# Antibody Fv design against a Bacteroidota cupin

The target was a cupin domain-containing protein from Bacteroidota, possibly one domain of a longer chain. Its site combined a hydrophobic patch on the strands, a histidine-bearing loop and an acidic C-terminal end. All structures here were modeled, so every effect on binding is a prediction, not a measurement.

Target: MASKQFIPAEHGWEDLGGGITRQIMGWDNQLLMVKVTFEKDAVGTLHAHPNTQTTYCIDGAFEFTIDGVKTIIKRGDGLYIAPNQQHGTLCLEPGSLLDVFSPYREDFL

Starting Fv: VH: EVKLVESGEGLVKPGGSLKLSCAASGFTFSSYAMSWVRQTPEKRLDWVAYIRKIIGKKYYADTVKGRFTISRDNARNTLYLQMSSLKSEDTAMYYCTRDRYGYPGYYKDVWGTGTTVTVSS VL: DIVMTQSQKFMSTSVGDRVSVTCKASQNINSYLAWYQQKSGQSPKVVIYSAINRYSGVPDRFTGSGSGTDFTLTISNVQSEDLAEYFCHQKDEGSETFGGGTKLEIK

Co-folded model of the target and the binder:
Amino acid sequence: MASKQFIPAEHGWEDLGGGITRQIMGWDNQLLMVKVTFEKDAVGTLHAHPNTQTTYCIDGAFEFTIDGVKTIIKRGDGLYIAPNQQHGTLCLEPGSLLDVFSPYREDFL
Amino acid sequence: EVKLVESGEGLVKPGGSLKLSCAASGFTFSSYAMSWVRQTPEKRLDWVAYIRKIIGKKYYADTVKGRFTISRDNARNTLYLQMSSLKSEDTAMYYCTRDRYGYPGYYKDVWGTGTTVTVSS
Amino acid sequence: DIVMTQSQKFMSTSVGDRVSVTCKASQNINSYLAWYQQKSGQSPKVVIYSAINRYSGVPDRFTGSGSGTDFTLTISNVQSEDLAEYFCHQKDEGSETFGGGTKLEIK
């Protein structure tokens, strides 16, 4: 099972609460891309998952905590988060992240 | 107003069958994962079944696997639980729930009013 | 199978007090924990999600804490309407478990 090949920018948005919304974008069982938009001070609480994650900062500014190490990322910056690394994020300036997971996050679907 | 209303209550003998329905309103039903949770006469909460929103994958508690089937009809905004081979331990109040992602993890942000299933001789 | 244990089945307290309801997971569940309140004759309602986040409309006196295996729901300045049973809940890939519940009684 897989997504459609074309995902319009307005399609598939979900309000997660706490000032966070998420767009499910392209996916199959090997990979999932999502766009996540945050209001100022919104928090992605510390968690871990077995999926490999990369994150690209589209806009805004974010403080990521990865295994206790804090890093601020801004527009154009990227992160690699290894399987099972504990991570969380605090939105410092409103913006969006592009998250890619491999294998896909079945729990998002 | 977001609302979930279960129906299909019944008194059934062991080995019997019953189908529960959950009518959803006030939100985009197809955008949410849904669950059935039951509360025993002893007030213990037992998760029963859950169905994903996009891929439609179904999950069951071990105690009901092979006997119960969760399904959804997005056109009718309705969640179903088909129960068969009913046992006395299936006696409970059955709730449907809307499951929401909370970044991280899922939680049940809307619960129905409940419908009662009684299995006795 | 992840077992969620609420070791205290009953707790008694007074209006204005501070009370803590505990929940222990049999293995690491990170922050994938929620707390539900159930008043007599009503359906459960979520109070805390993702271990620490208050659900919309829940008073500031409700605080969730913990991660990993040990979790606490703290109610400060307890009010009479907080009389309820409280359940913790976890969800992993394809399985969900509730704690046995803790009934809070107000003197």

Numbering is sequential along each chain. Each round edited the reference, the best design so far.

## CDR-H3 and the hydrophobic patch

Round 1 combined heavy-chain Y103→R with light-chain N30→Q and S50→R. The tyrosine had rested against target L16, I20, V36, F38 and G44, while the other two grazed target A48 and T45. The variant scored far below the reference, with no reliable binding mode. Putting a charge into that nonpolar patch was a plausible cause.

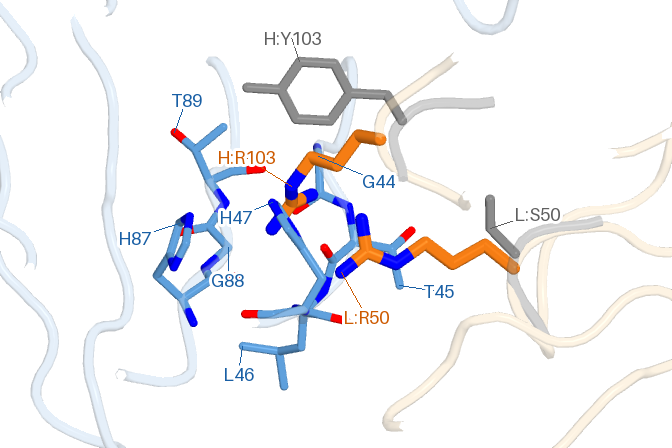
Heavy-chain Y103→R and light-chain S50→R overlaid on the reference pose near target G44, T45 and H47, with old side chains gray, new ones orange and the target blue. In every panel, a dashed line is a polar contact in that particular model; the text follows the consensus of the predictions, so the two can differ.

Round 2 tried heavy-chain I55→V, K57→E and Y103→F. Besides the patch residue, these replaced an isoleucine against target M1, W27, E106 and L109 and a lysine paired with target E106. The design came out far behind in the prediction and could not be docked convincingly. Turning a salt bridge into repulsion may have contributed.

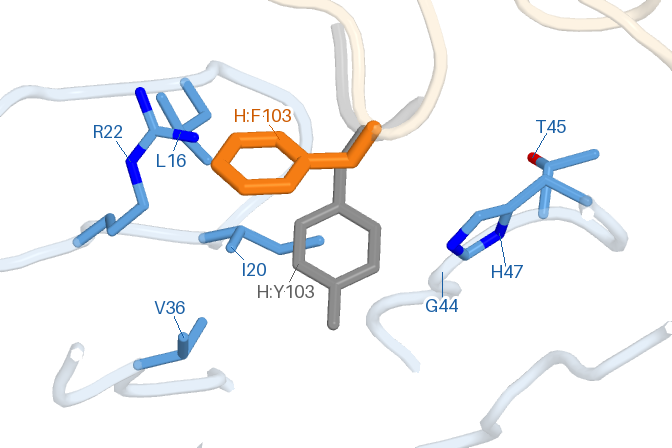
Heavy-chain Y103→F overlaid on the reference pose near target L16, I20 and V36.

## CDR-H2, CDR-H3 and the C-terminal end

Round 3 made heavy-chain R52→H, G56→L and P104→Y. R52 had hydrogen-bonded to the backbone of target E106 and D107, G56 had no steady partner, and P104 lay against target T45 and H47. These edits were expected to enhance affinity and became the reference. H52 kept the bond to target E106, L56 stayed clear, and the new tyrosine met target G44 and hydrogen-bonded to T45, a possible source of the gain. Heavy-chain Y101 also gained bonds to target R105 and D107.

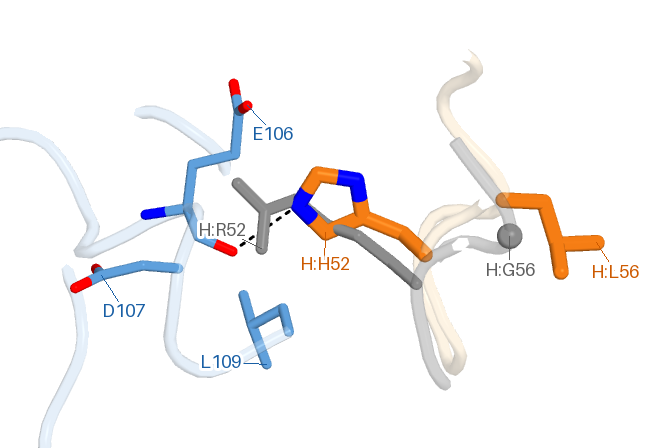
Heavy-chain R52→H and G56→L with target E106, D107 and L109.

Round 4 introduced heavy-chain I55→M, Y101→F and Y103→T, altering the contacts with target W27, R105/D107 and the patch, respectively. It scored far below the reference and lacked a dependable pose. Losing both the Y101 hydroxyl and the Y103 ring may have been too much.

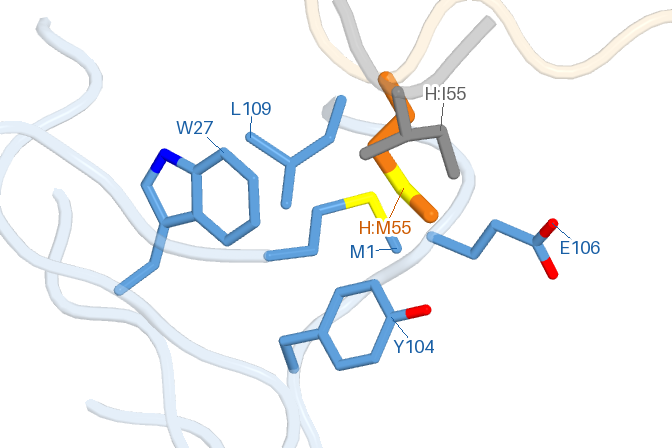
Heavy-chain I55→M with target M1, W27 and L109.

In round 5, heavy-chain K53→G, G102→P and Y104→I replaced a salt bridge to target E14, a light touch on L16 and R22, and the bond to T45. The edits were expected to reduce affinity. The Fv shifted: G53 held nothing, P102 brushed target L16, I104 met target H47, and H52 released target E106. The lost polar anchors probably allowed the drift.

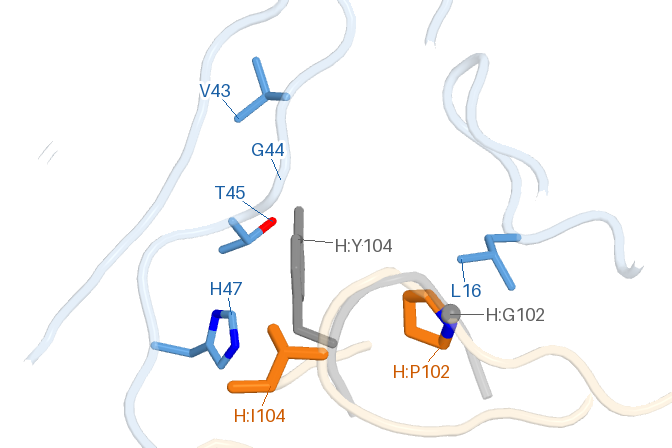
Heavy-chain Y104→I and G102→P with target L16, T45 and H47.

Round 6 joined heavy-chain H52→R and Y106→Q to light-chain S31→Y. The old residues had bonded to the backbone of target E106, bonded to that of D107, and skimmed T45 and L46, respectively. The variant scored about level with the reference, which stayed. R52 reached target D107 as Q106 withdrew from it, and Y31 leaned on target T45, suggesting that gains offset losses.

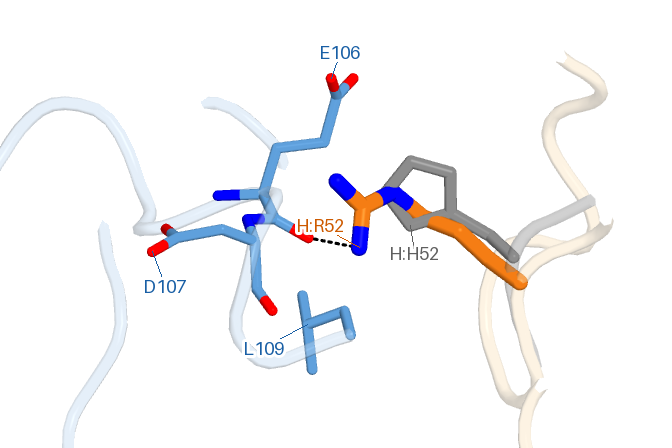
Heavy-chain H52→R with target E106, D107 and L109.

Round 7 tested heavy-chain K53→V, Y59→R and Y101→V, whose original side chains had engaged target E14, E106 and R22/D107/F108. The prediction put it far behind, with no credible complex. Removing several polar links along with an aromatic ring was the likely reason.

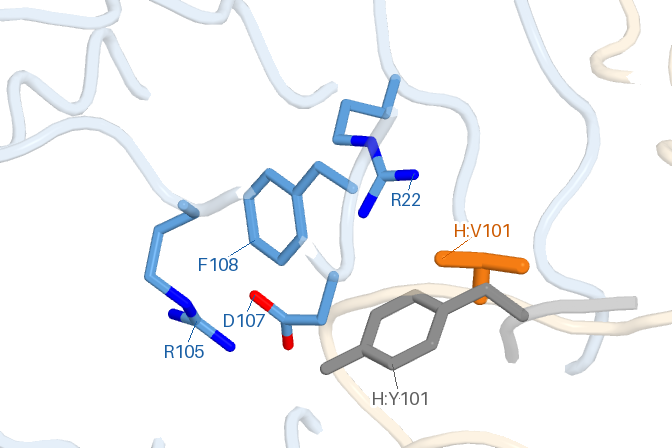
Heavy-chain Y101→V with target R22, R105, D107 and F108.

Round 8 repeated heavy-chain H52→R and light-chain S31→Y, adding heavy-chain G105→S and light-chain Y32→E. G105 had no steady contact, and Y32 lay against target H47. This scored below the reference. R52 and Y31 touched the target, S105 and E32 did not, and heavy-chain Y101 lost target D107. The cost could not be assigned to one edit.

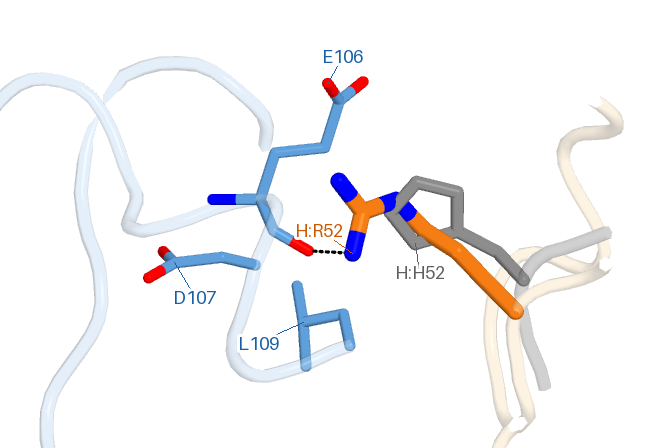
Heavy-chain H52→R beside target E106, D107 and L109.

## The CDR-H2 isoleucines and surrounding contacts

Round 9 applied heavy-chain I54→T, I55→L, Y101→W and Y103→L. Both isoleucines had contacted target W27 and L109, while the tyrosines covered target F108 and the patch. A large reduction in affinity was expected, and no trustworthy pose emerged. Reshaping both hydrophobic contact areas together probably spoiled the fit.

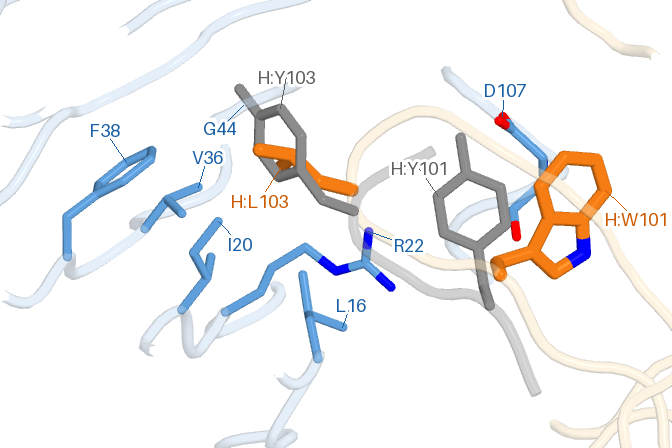
Heavy-chain Y103→L and Y101→W with target I20, R22, F38 and D107.

Round 10 combined heavy-chain I54→Q, at the target W27/L109 contact, with light-chain S31→L and Y49→P. The light-chain residues had only grazed target T45/L46 and L16–G18. It came out far behind in the prediction, without a settled pose. Glutamine may have suited the nonpolar contact poorly, or proline may have distorted the framework.

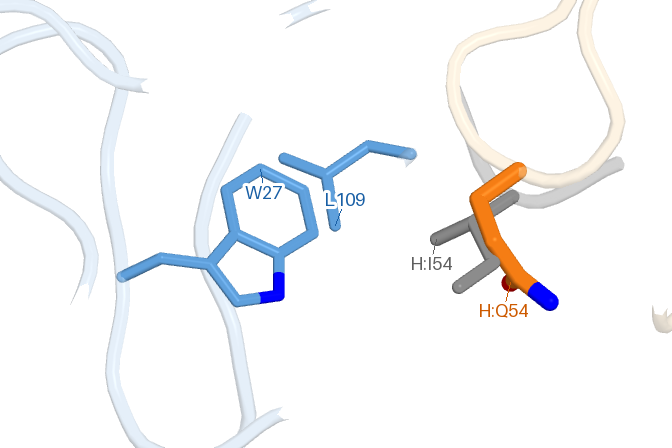
Heavy-chain I54→Q with target W27 and L109.

Round 11 made heavy-chain I54→R and I55→V, both facing target W27 and L109, plus light-chain S31→Y beside target T45. It scored far below the reference, with its docking uncertain. Y31 had been tolerated in round 6, so the CDR-H2 edits, especially the added charge, were likelier causes.

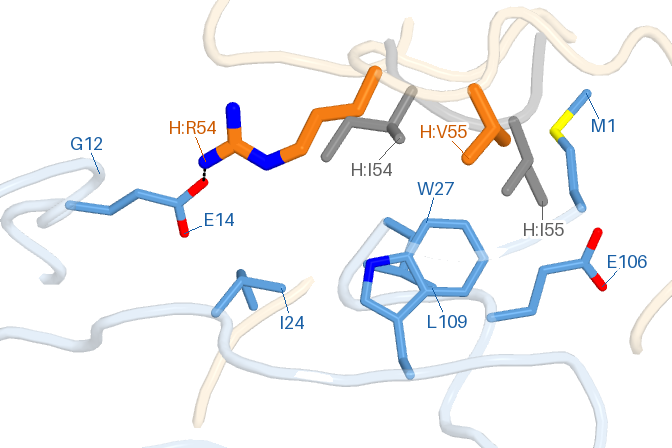
Heavy-chain I55→V and I54→R with target M1, I24, W27 and L109.

Round 12 brought heavy-chain K53→Q and I55→G with light-chain S31→D, at positions touching target E14, W27/L109 and T45. These were expected to reduce affinity greatly, and modeling found no convincing complex. CDR-H2 had given up both a charge and a hydrophobic side chain, which probably loosened its hold.

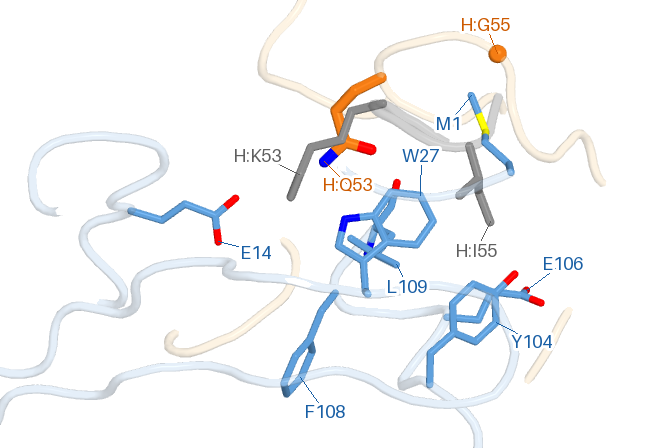
Heavy-chain I55→G and K53→Q overlaid on the reference pose near target E14, W27 and L109.

Round 13 tried heavy-chain Y101→W and G102→H with light-chain Y32→R. The old residues had lain against target R22/D107/F108, near L16/R22 and against H47, respectively. The design came out behind in the prediction. W101 bonded to target R22 and D107, and H102 met L16, but R32 merely brushed target A48. Lost packing on target F108 and H47, and between heavy-chain Y106 and target D107, may have outweighed the additions.

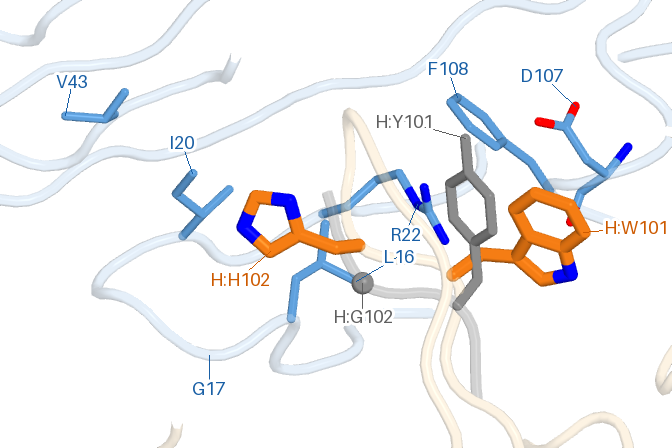
Heavy-chain Y101→W and G102→H with target L16, R22, D107 and F108.

Round 14 combined heavy-chain I55→Y and K57→R with light-chain I52→V and E93→T. I55 had nestled against target W27 and L109, K57 paired with target E106, I52 skimmed target T45, and E93 sat near the like-charged E106. It scored far below the reference and gave no reliable pose. Tyrosine was perhaps too bulky for position 55.

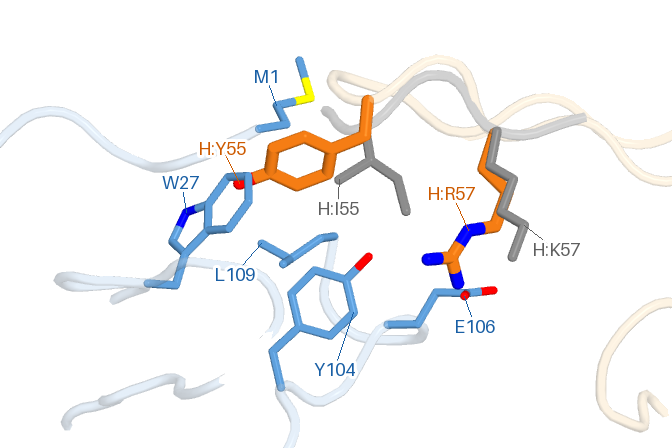
Heavy-chain I55→Y and K57→R overlaid on the reference pose near target W27, E106 and L109.

## Charged residues around the rim

Round 15 made heavy-chain K53→R, G105→T and Y106→Q. K53 had bound target E14 and the F108 backbone, G105 was free, and Y106 held target D107. The variant scored above the reference and replaced it. R53 kept both links, T105 made no steady contact, and Q106 barely reached target D107, while light-chain Y32 gained a bond to target H47. Arginine's broader charged group may have helped, though no edit was isolated.

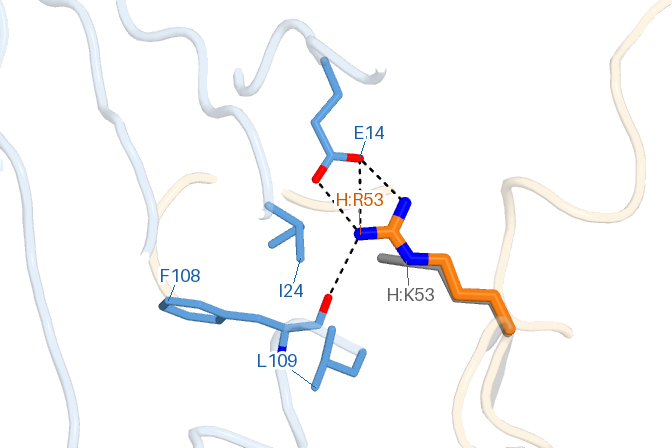
Heavy-chain K53→R with target E14, I24 and F108.

Round 16 added heavy-chain S31→N and light-chain S31→N, Y32→E and E93→R. The heavy-chain serine had no steady partner, and the light-chain residues touched target T45, H47 and E106, respectively. It came out ahead in the prediction and became the reference. Light-chain N31 hydrogen-bonded to target T45, and heavy-chain Y104 moved onto target R105 and F108; heavy-chain N31 and light-chain E32 stayed clear. Relieving repulsion with target E106 plausibly helped, although light-chain R93 now neighbored the positive target R105.

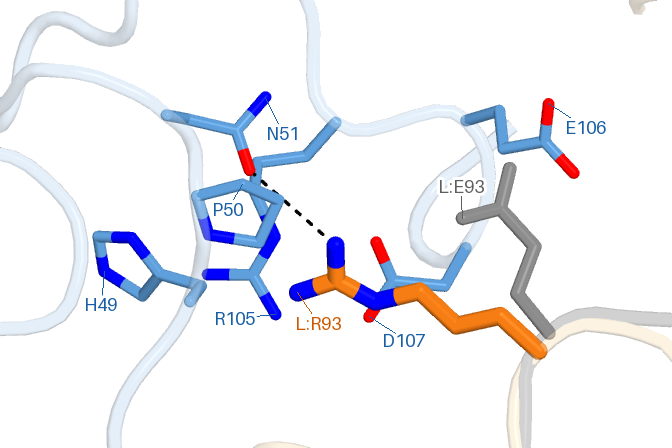
Light-chain E93→R with target R105, E106 and D107.

Round 17 tested heavy-chain H52→N and I55→V with light-chain R93→I. H52 had bonded to the target E106 backbone, I55 touched target M1, W27, Y104, E106 and L109, and R93 lay near target R105. The edits were expected to reduce affinity. N52 switched to the target L109 backbone, V55 lost target Y104 and E106, and I93 met target D107. Heavy-chain Y104 also lost its bond to target H47. The thinner coverage of target E106 probably contributed.

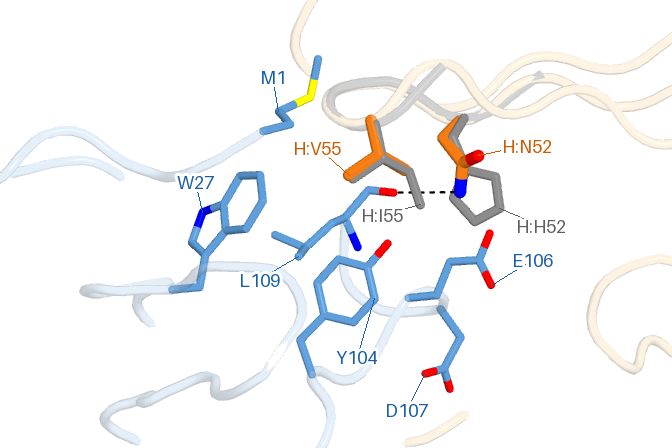
Heavy-chain I55→V and H52→N with target W27, Y104, E106 and L109.

## The whole interface

The best design was that of round 16, carrying the edits from rounds 3, 15 and 16. It scored far above the start, with a confidently modeled interface.

Final Fv: VH: EVKLVESGEGLVKPGGSLKLSCAASGFTFSNYAMSWVRQTPEKRLDWVAYIHRIILKKYYADTVKGRFTISRDNARNTLYLQMSSLKSEDTAMYYCTRDRYGYYTQYKDVWGTGTTVTVSS VL: DIVMTQSQKFMSTSVGDRVSVTCKASQNINNELAWYQQKSGQSPKVVIYSAINRYSGVPDRFTGSGSGTDFTLTISNVQSEDLAEYFCHQKDRGSETFGGGTKLEIK

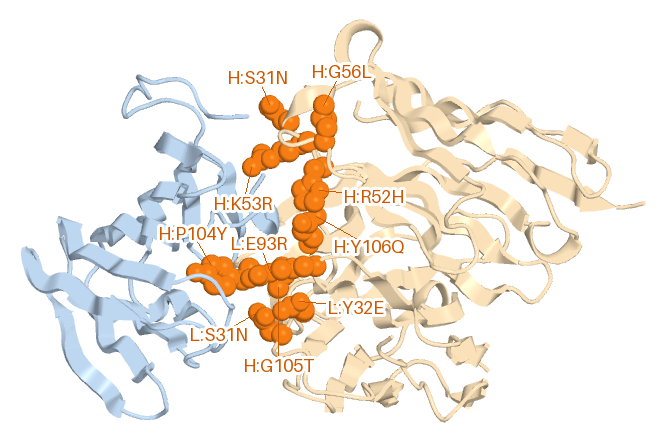
The final complex, with the target pale blue, the Fv pale orange and side chains changed from the start as orange spheres.

The predictions favored heavy-chain isoleucines at 54 and 55 against target W27 and L109, and heavy-chain tyrosines at 101 on target F108, 103 in the L16/I20/F38 patch and 104 by target H47. Around these, they favored a positive heavy-chain residue 53 for target E14, and heavy-chain K57, Y59 and histidine or arginine at 52 for target E106. Light-chain asparagine at 31 suited target T45, while light-chain Y32 proved dispensable in the final combination.

Because edits always came in groups, individual preferences remained inferences. Still, every variant that changed heavy-chain I54, I55, Y101 or Y103 fell behind in the prediction, even with conservative replacements. The predictions argued against altering that core, removing the charge facing target E14, or placing acidic side chains beside target E106.